# Tuning a nanobody against an FtsK gamma domain protein

The target was an FtsK gamma domain-containing protein from Pseudomonadota.

Target sequence: MNDPLYDRAVEVVISTRRASISAVQRHLHIGYNRAARLIEQMEKTGLVSSMGANGNRQVLLPDQSEK

Starting nanobody, numbered sequentially rather than by an antibody scheme: QVQLVETGGGLVQPGGSLRLSCTASGFSISQAYLRWVRQAPGKGLEWLSGIRGSSGEATYADSVKGRFTISRDNAKNTLYLQMNSLQPDDTAVYFCAAIESRSGGSSSRSLFDHYWGQGTQVTVSS

All structures and binding changes described here are computed predictions that only experiments could confirm.

## Round 1: Tyr33Glu

The first mutation replaced an aromatic ring in the nanobody's CDR1 loop with an acid. The starting design had no reliable docking position, so Tyr33 had no known partners. Computed binding went down, and the mutant's placement was also uncertain.

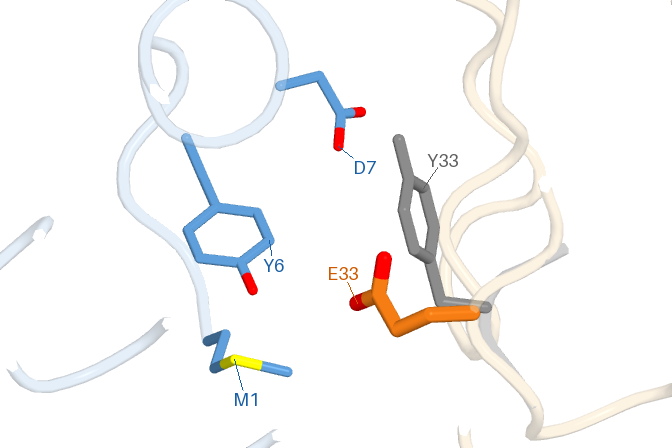
Tyr33Glu near target Met1, Tyr6 and Asp7, with the old binder overlaid on the new pose, the old side chain gray, the new one orange and target residues blue. The close-ups each come from a single predicted structure, whose polar contacts are dashed; some don't hold up in repeat predictions, and the text doesn't count them.

## Round 2: Tyr33Lys and Arg52Gly

Back on the starting design, Tyr33 became a positively charged lysine, while Arg52 in CDR2 lost its side chain. The pair lowered computed binding. With no trustworthy structure, the cause stayed unclear.

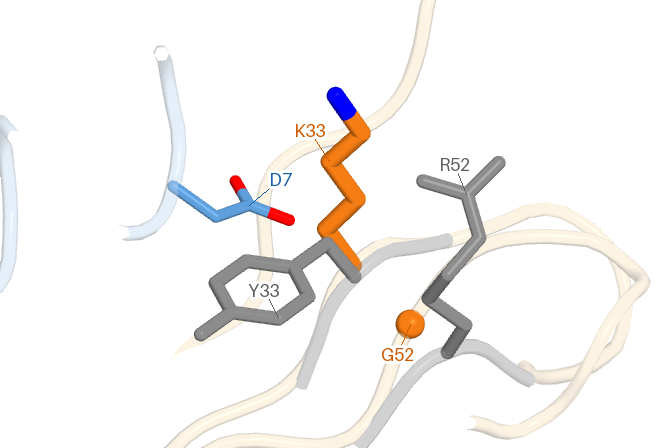
Tyr33Lys and Arg52Gly with target Asp7, the old binder overlaid on the new pose.

## Round 3: Tyr33Asn

Next, the nanobody's Tyr33 became a small, neutral asparagine. Computed binding fell, again without a dependable pose. Acidic and neutral polar replacements had each lost ground alone, hinting that the ring was useful.

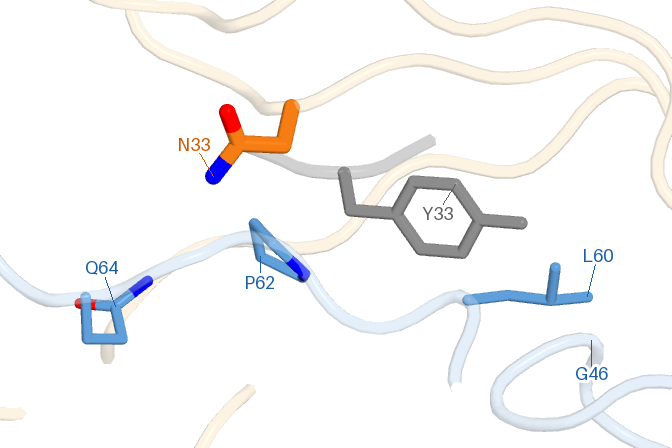
Tyr33Asn beside target Gly46, Leu60, Pro62 and Gln64.

## Round 4: Arg52Ser and Phe112Met

The nanobody's Arg52 shrank to serine, and Phe112 in CDR3 traded its ring for a flexible chain. Neither had established contacts. Computed binding declined, and the complex was too uncertain to explain why.

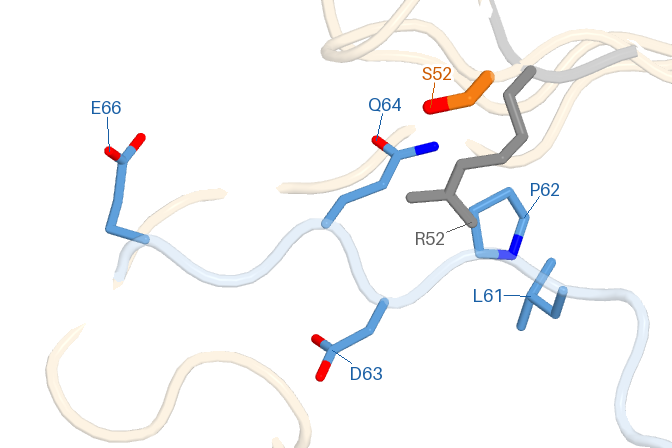
Arg52Ser near target Leu61, Pro62, Asp63, Gln64 and Glu66.

## Round 5: Ser101Lys and Leu111Ser

These CDR3 mutations added a positive charge and removed a hydrophobic side chain, both at positions with unknown partners. Computed binding held roughly steady. No clear pose emerged, and the starting sequence remained the working design.

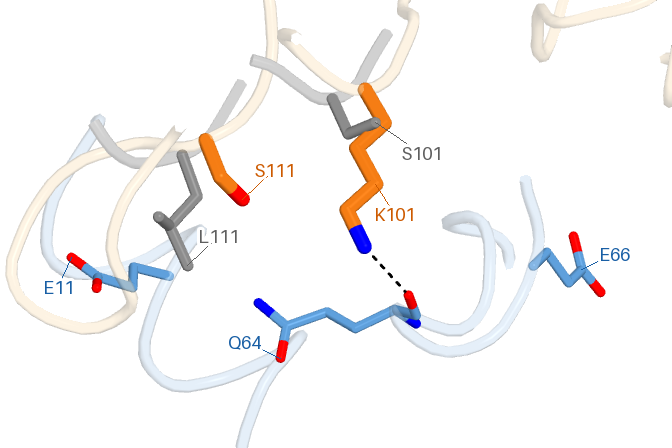
Ser101Lys and Leu111Ser with target Glu11, Gln64 and Glu66.

## Round 6: Thr59Ile, Ser110Lys, Phe112Trp and His114Trp

With its contacts still undefined, the nanobody received an isoleucine in CDR2, plus a lysine and two bulky tryptophans in CDR3. Computed binding went down. The extra aromatic surface brought no settled pose, and no single mutation could be blamed.

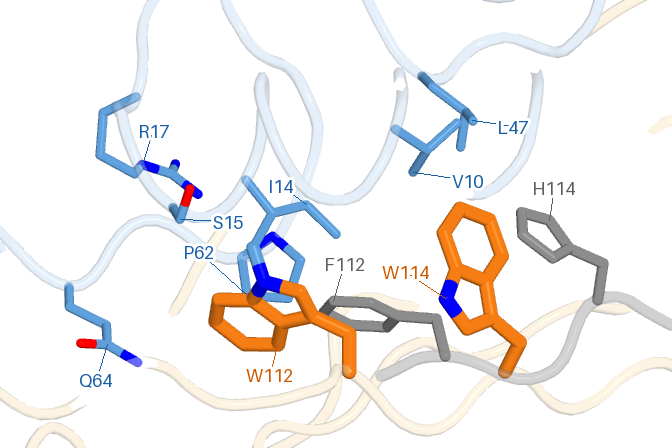
Phe112Trp and His114Trp among target residues including Val10, Ile14, Leu47 and Pro62.

## Round 7: Ile99Phe

Ile99 in CDR3, which had no assignable partners, changed from a branched side chain to a flat ring. Computed binding went up, making this the working design.

For the first time the nanobody docked convincingly, with Phe99 against the target's helical Ile14 and its loop residues Leu61 and Pro62. The ring probably spanned this hydrophobic patch better than the shorter isoleucine could.

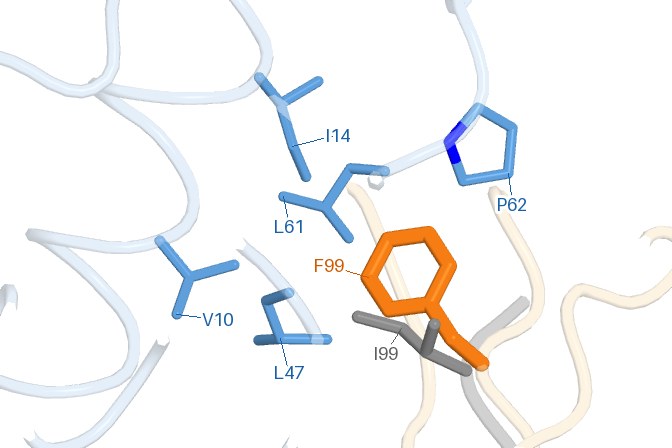
Ile99Phe with target Val10, Ile14, Leu47, Leu61 and Pro62.

## Round 8: Phe99Trp

The nanobody's Phe99, resting on target Ile14, Leu61 and Pro62, was enlarged to tryptophan. Computed binding dropped sharply. The defined pose vanished, suggesting that the patch could not accommodate the larger double ring.

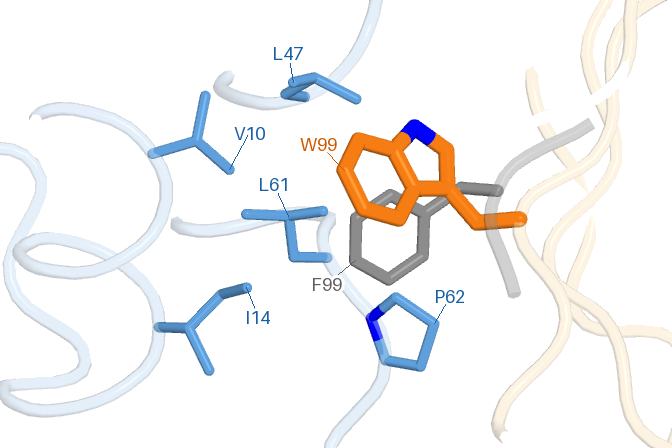
Phe99Trp with target Val10, Ile14, Leu47, Leu61 and Pro62.

## Round 9: Arg52Leu and Ser110Asn

The nanobody's Arg52 lay against target Pro62, near the similarly charged target Arg17, while its Ser110 only grazed target Glu11. Changing them to leucine and asparagine sent computed binding far down.

The mutant could no longer be placed reliably. Position 52 may need a polar tip despite the nearby positive charge, although the asparagine could also have been responsible.

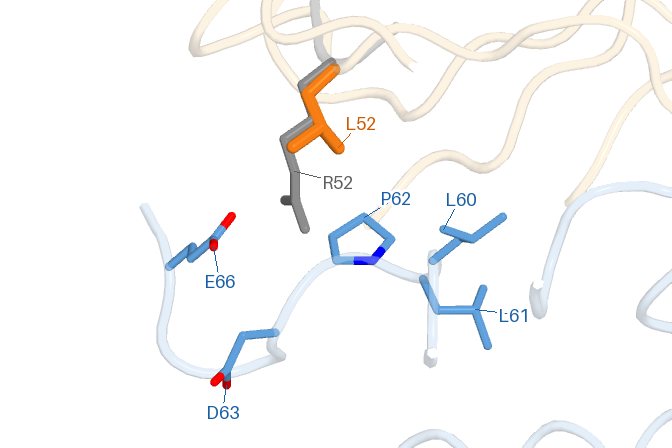
Arg52Leu overlaid on the earlier design's pose, near target Leu60, Leu61, Pro62, Asp63 and Glu66.

## Round 10: Arg35Glu

Arg35 in CDR1 hydrogen-bonded to the backbone of target Thr45 and leaned on the adjoining Gly46 and Leu47. Reversing its charge caused a steep fall in computed binding, and the docking became uncertain. Arginine can donate hydrogen bonds to a backbone carbonyl, whereas a charged glutamate cannot, which likely contributed.

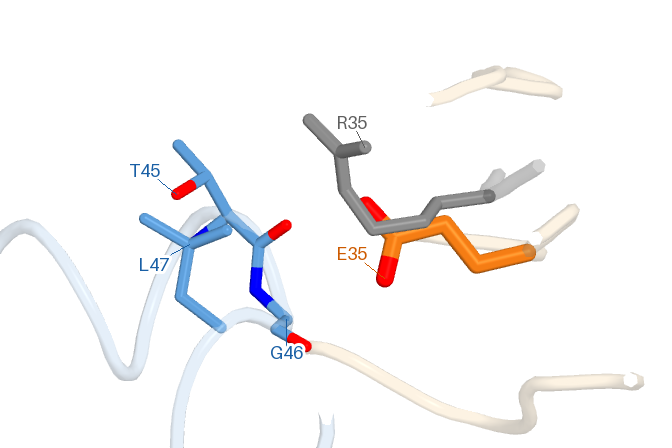
Arg35Glu beside target Thr45, Gly46 and Leu47.

## Round 11: Ser28Thr and Phe99Met

Ser28 in CDR1, which had no lasting target contact, became threonine. Methionine replaced the Phe99 ring that sat on target Ile14, Leu61 and Pro62. Computed binding rose, and both mutations were kept.

Thr28 stayed uninvolved, while Met99 met target Leu47 and Leu61. Elsewhere on the nanobody, Tyr33 reached target Leu47, His114 reached target Tyr6, and the Phe112 backbone hydrogen-bonded to target Asp7, though Arg35 left target Gly46. This wider resettling may explain the gain, but neither mutation was tested alone.

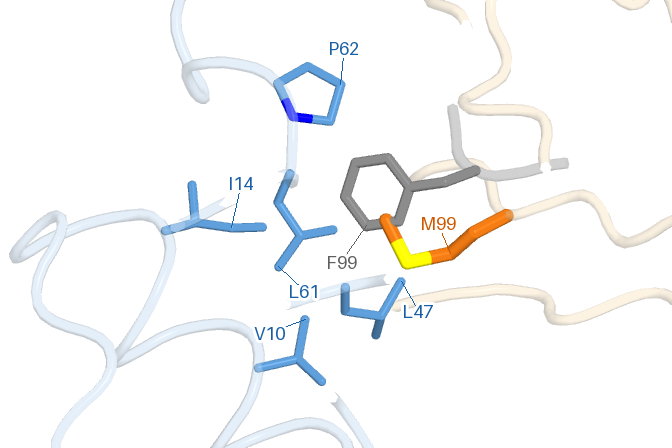
Phe99Met with target Val10, Ile14, Leu47, Leu61 and Pro62.

## Round 12: Arg52Lys and Ser54Thr

Two conservative mutations followed in CDR2. Arg52 by then touched target Pro62 and formed a salt bridge with target Glu66, while Ser54 had no stable partner. Computed binding increased, and the pair joined the working design.

Lys52 retained the proline contact but lost the salt bridge and sat near target Arg17. Thr54 found no partner, so the contacts did not explain the improvement.

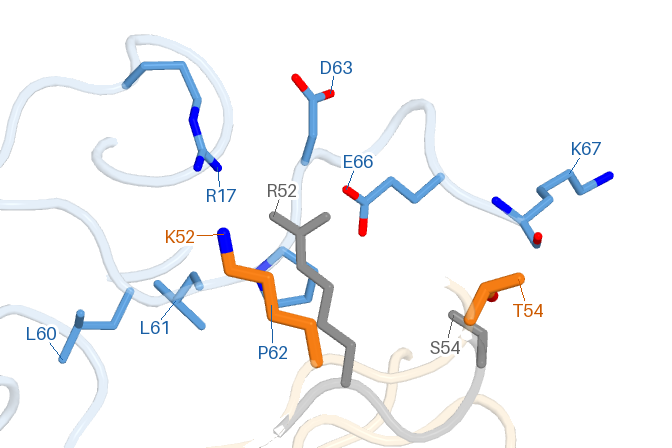
Arg52Lys and Ser54Thr near target residues including Arg17, Pro62, Glu66 and Lys67.

## Round 13: Met99Phe

The nanobody's Met99, lying against target Leu47 and Leu61, reverted to phenylalanine. Computed binding went up, and the ring was carried forward.

Phe99 contacted target Ile14 and Leu61. Nanobody Tyr33 also reached that leucine, and framework Trp47 met target Thr45. In exchange, framework Leu45 left target Lys44, and the Phe112 backbone lost its bond to target Asp7. Phenylalanine won this direct comparison, so the gain in round 11 may have come from Thr28, or the preference at position 99 may depend on the surrounding sequence.

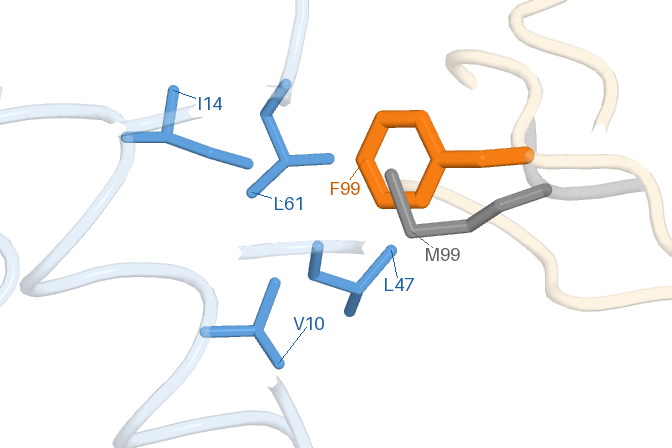
Met99Phe with target Val10, Ile14, Leu47 and Leu61.

## Round 14: Thr59Asn, Phe99Tyr, Ser101Arg and Arg109Lys

Before these nanobody mutations, Thr59 touched target Leu60, Phe99 sat on target Ile14 and Leu61, Arg109 brushed target Glu11, and Ser101 had no steady partner. Computed binding went down heavily.

Asn59 and Lys109 disengaged, Tyr99 kept only target Leu61, and Arg101 just reached target Gln64. Nanobody Tyr33 also lost target Leu60, and Phe112 lost target Asp7 and Glu11. A hydroxyl in the hydrophobic patch was one plausible cause, though any of the four could have contributed.

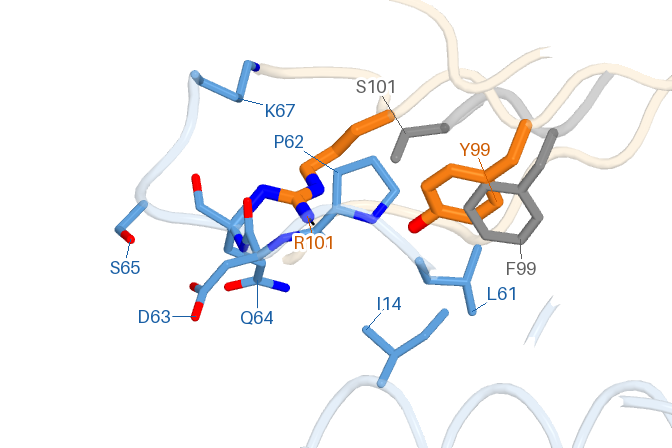
Phe99Tyr and Ser101Arg near target residues including Ile14, Leu61, Pro62 and Gln64.

## Round 15: Thr54Asp and Phe112Met

The nanobody's Thr54 skimmed target Glu66, and its Phe112 lay along the target helix across Asp7, Val10, Glu11 and Ile14. With aspartate and methionine in their places, computed binding plunged.

Met112 held only the valine and isoleucine, and Asp54 had no stable contact. Nanobody His114 lost its hydrogen bond to target Asp7, while Tyr33 left target Leu61. Methionine probably covered the helix less well than a broad ring, and the new acid may also have been repelled by target Glu66.

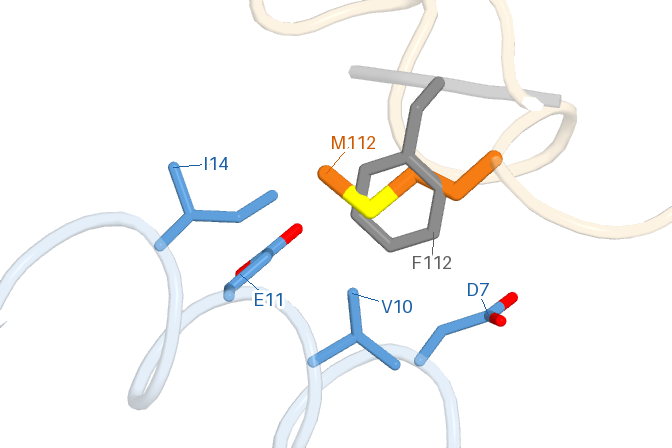
Phe112Met against target Asp7, Val10, Glu11 and Ile14.

## Round 16: Thr54His, Ser101Asn, Gly105Arg and Ser110Pro

These nanobody positions were peripheral: Thr54 grazed target Glu66, Ser110 grazed target Glu11 and Gln64, and Ser101 and Gly105 made no persistent contact. Together the mutations raised computed binding, and all four entered the working design.

Pro110 settled against target Asp7. His54 lightly touched target Lys67, and Asn101 brushed target Pro62, Asp63 and Gln64. Arg105 stayed free, and nanobody Tyr33 lost target Leu61. Proline may have stiffened CDR3, and added positive charge may have suited this acidic region, but the effects were not separated.

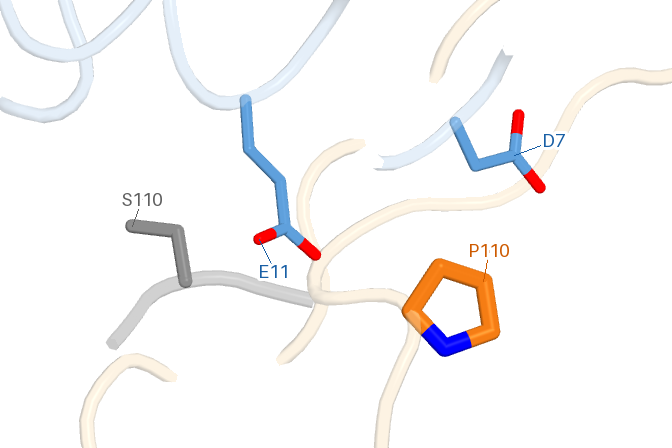
Ser110Pro near target Asp7 and Glu11, with the old binder overlaid on the new pose.

## Round 17: Tyr33Trp

The nanobody's Tyr33 hydrogen-bonded to the backbone of target Gly46 and rested on target Leu60 and Pro62. Substituting tryptophan drove computed binding down sharply, leaving no reliable pose. The larger ring probably fitted poorly, and it lacked the hydroxyl suited to that backbone bond.

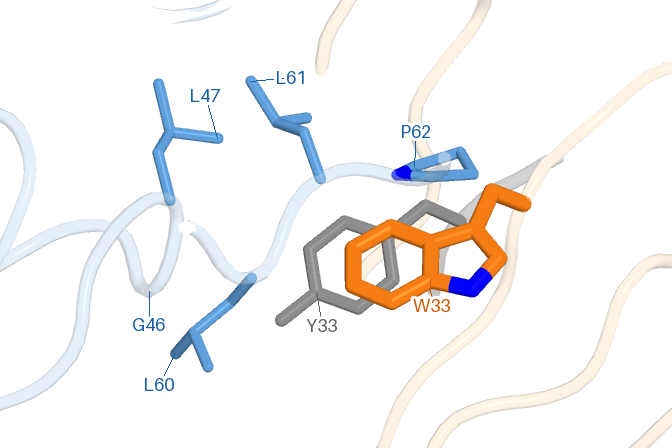
Tyr33Trp with target Gly46, Leu47, Leu60, Leu61 and Pro62.

## The final design

The working design from round 16 was the best overall, with computed binding far above the start. It carried Ser28Thr, Arg52Lys, Ser54His, Ile99Phe, Ser101Asn, Gly105Arg and Ser110Pro, and its interface was predicted with confidence.

Final sequence: QVQLVETGGGLVQPGGSLRLSCTASGFTISQAYLRWVRQAPGKGLEWLSGIKGHSGEATYADSVKGRFTISRDNAKNTLYLQMNSLQPDDTAVYFCAAFENRSGRSSSRPLFDHYWGQGTQVTVSS

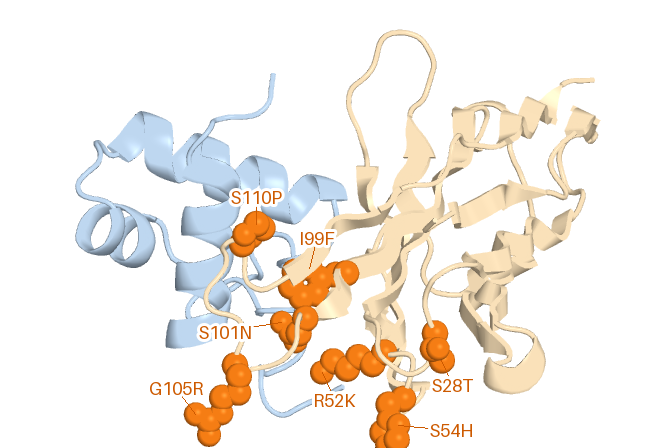
The final complex, with the target pale blue, the nanobody pale orange and side chains that differ from the start as orange spheres.

## What this target wants from a binder

The predictions favored phenylalanine at nanobody positions 99 and 112. Phe99 bridged the target's helical Val10 and Ile14 and its loop residues Leu61 and Pro62, while Phe112 covered the helix face. Around them, His114 hydrogen-bonded to target Asp7, Pro110 rested on that same aspartate, and Arg109 formed a salt bridge with target Glu11 despite the nearby target Arg8.

They also favored hydrogen-bond donors facing the target backbone, with nanobody Tyr33 at target Gly46 and nanobody Arg35 at target Thr45. The framework's hydrophobic Val37, Trp47 and Trp116 gathered around that threonine, and Trp47 added a backbone hydrogen bond to target Lys44. In CDR2, Thr59 lay against target Leu60.

The clearest things to avoid in the nanobody were tryptophan at 33 or 99, glutamate or asparagine at 33, and glutamate at 35. Leu52, Tyr99 and Met112 were suspect too, though they appeared only alongside other mutations. Overall, the predictions favored single aromatic rings and intact backbone hydrogen bonds at the center, with more freedom at peripheral positions such as 28, 54, 101 and 105.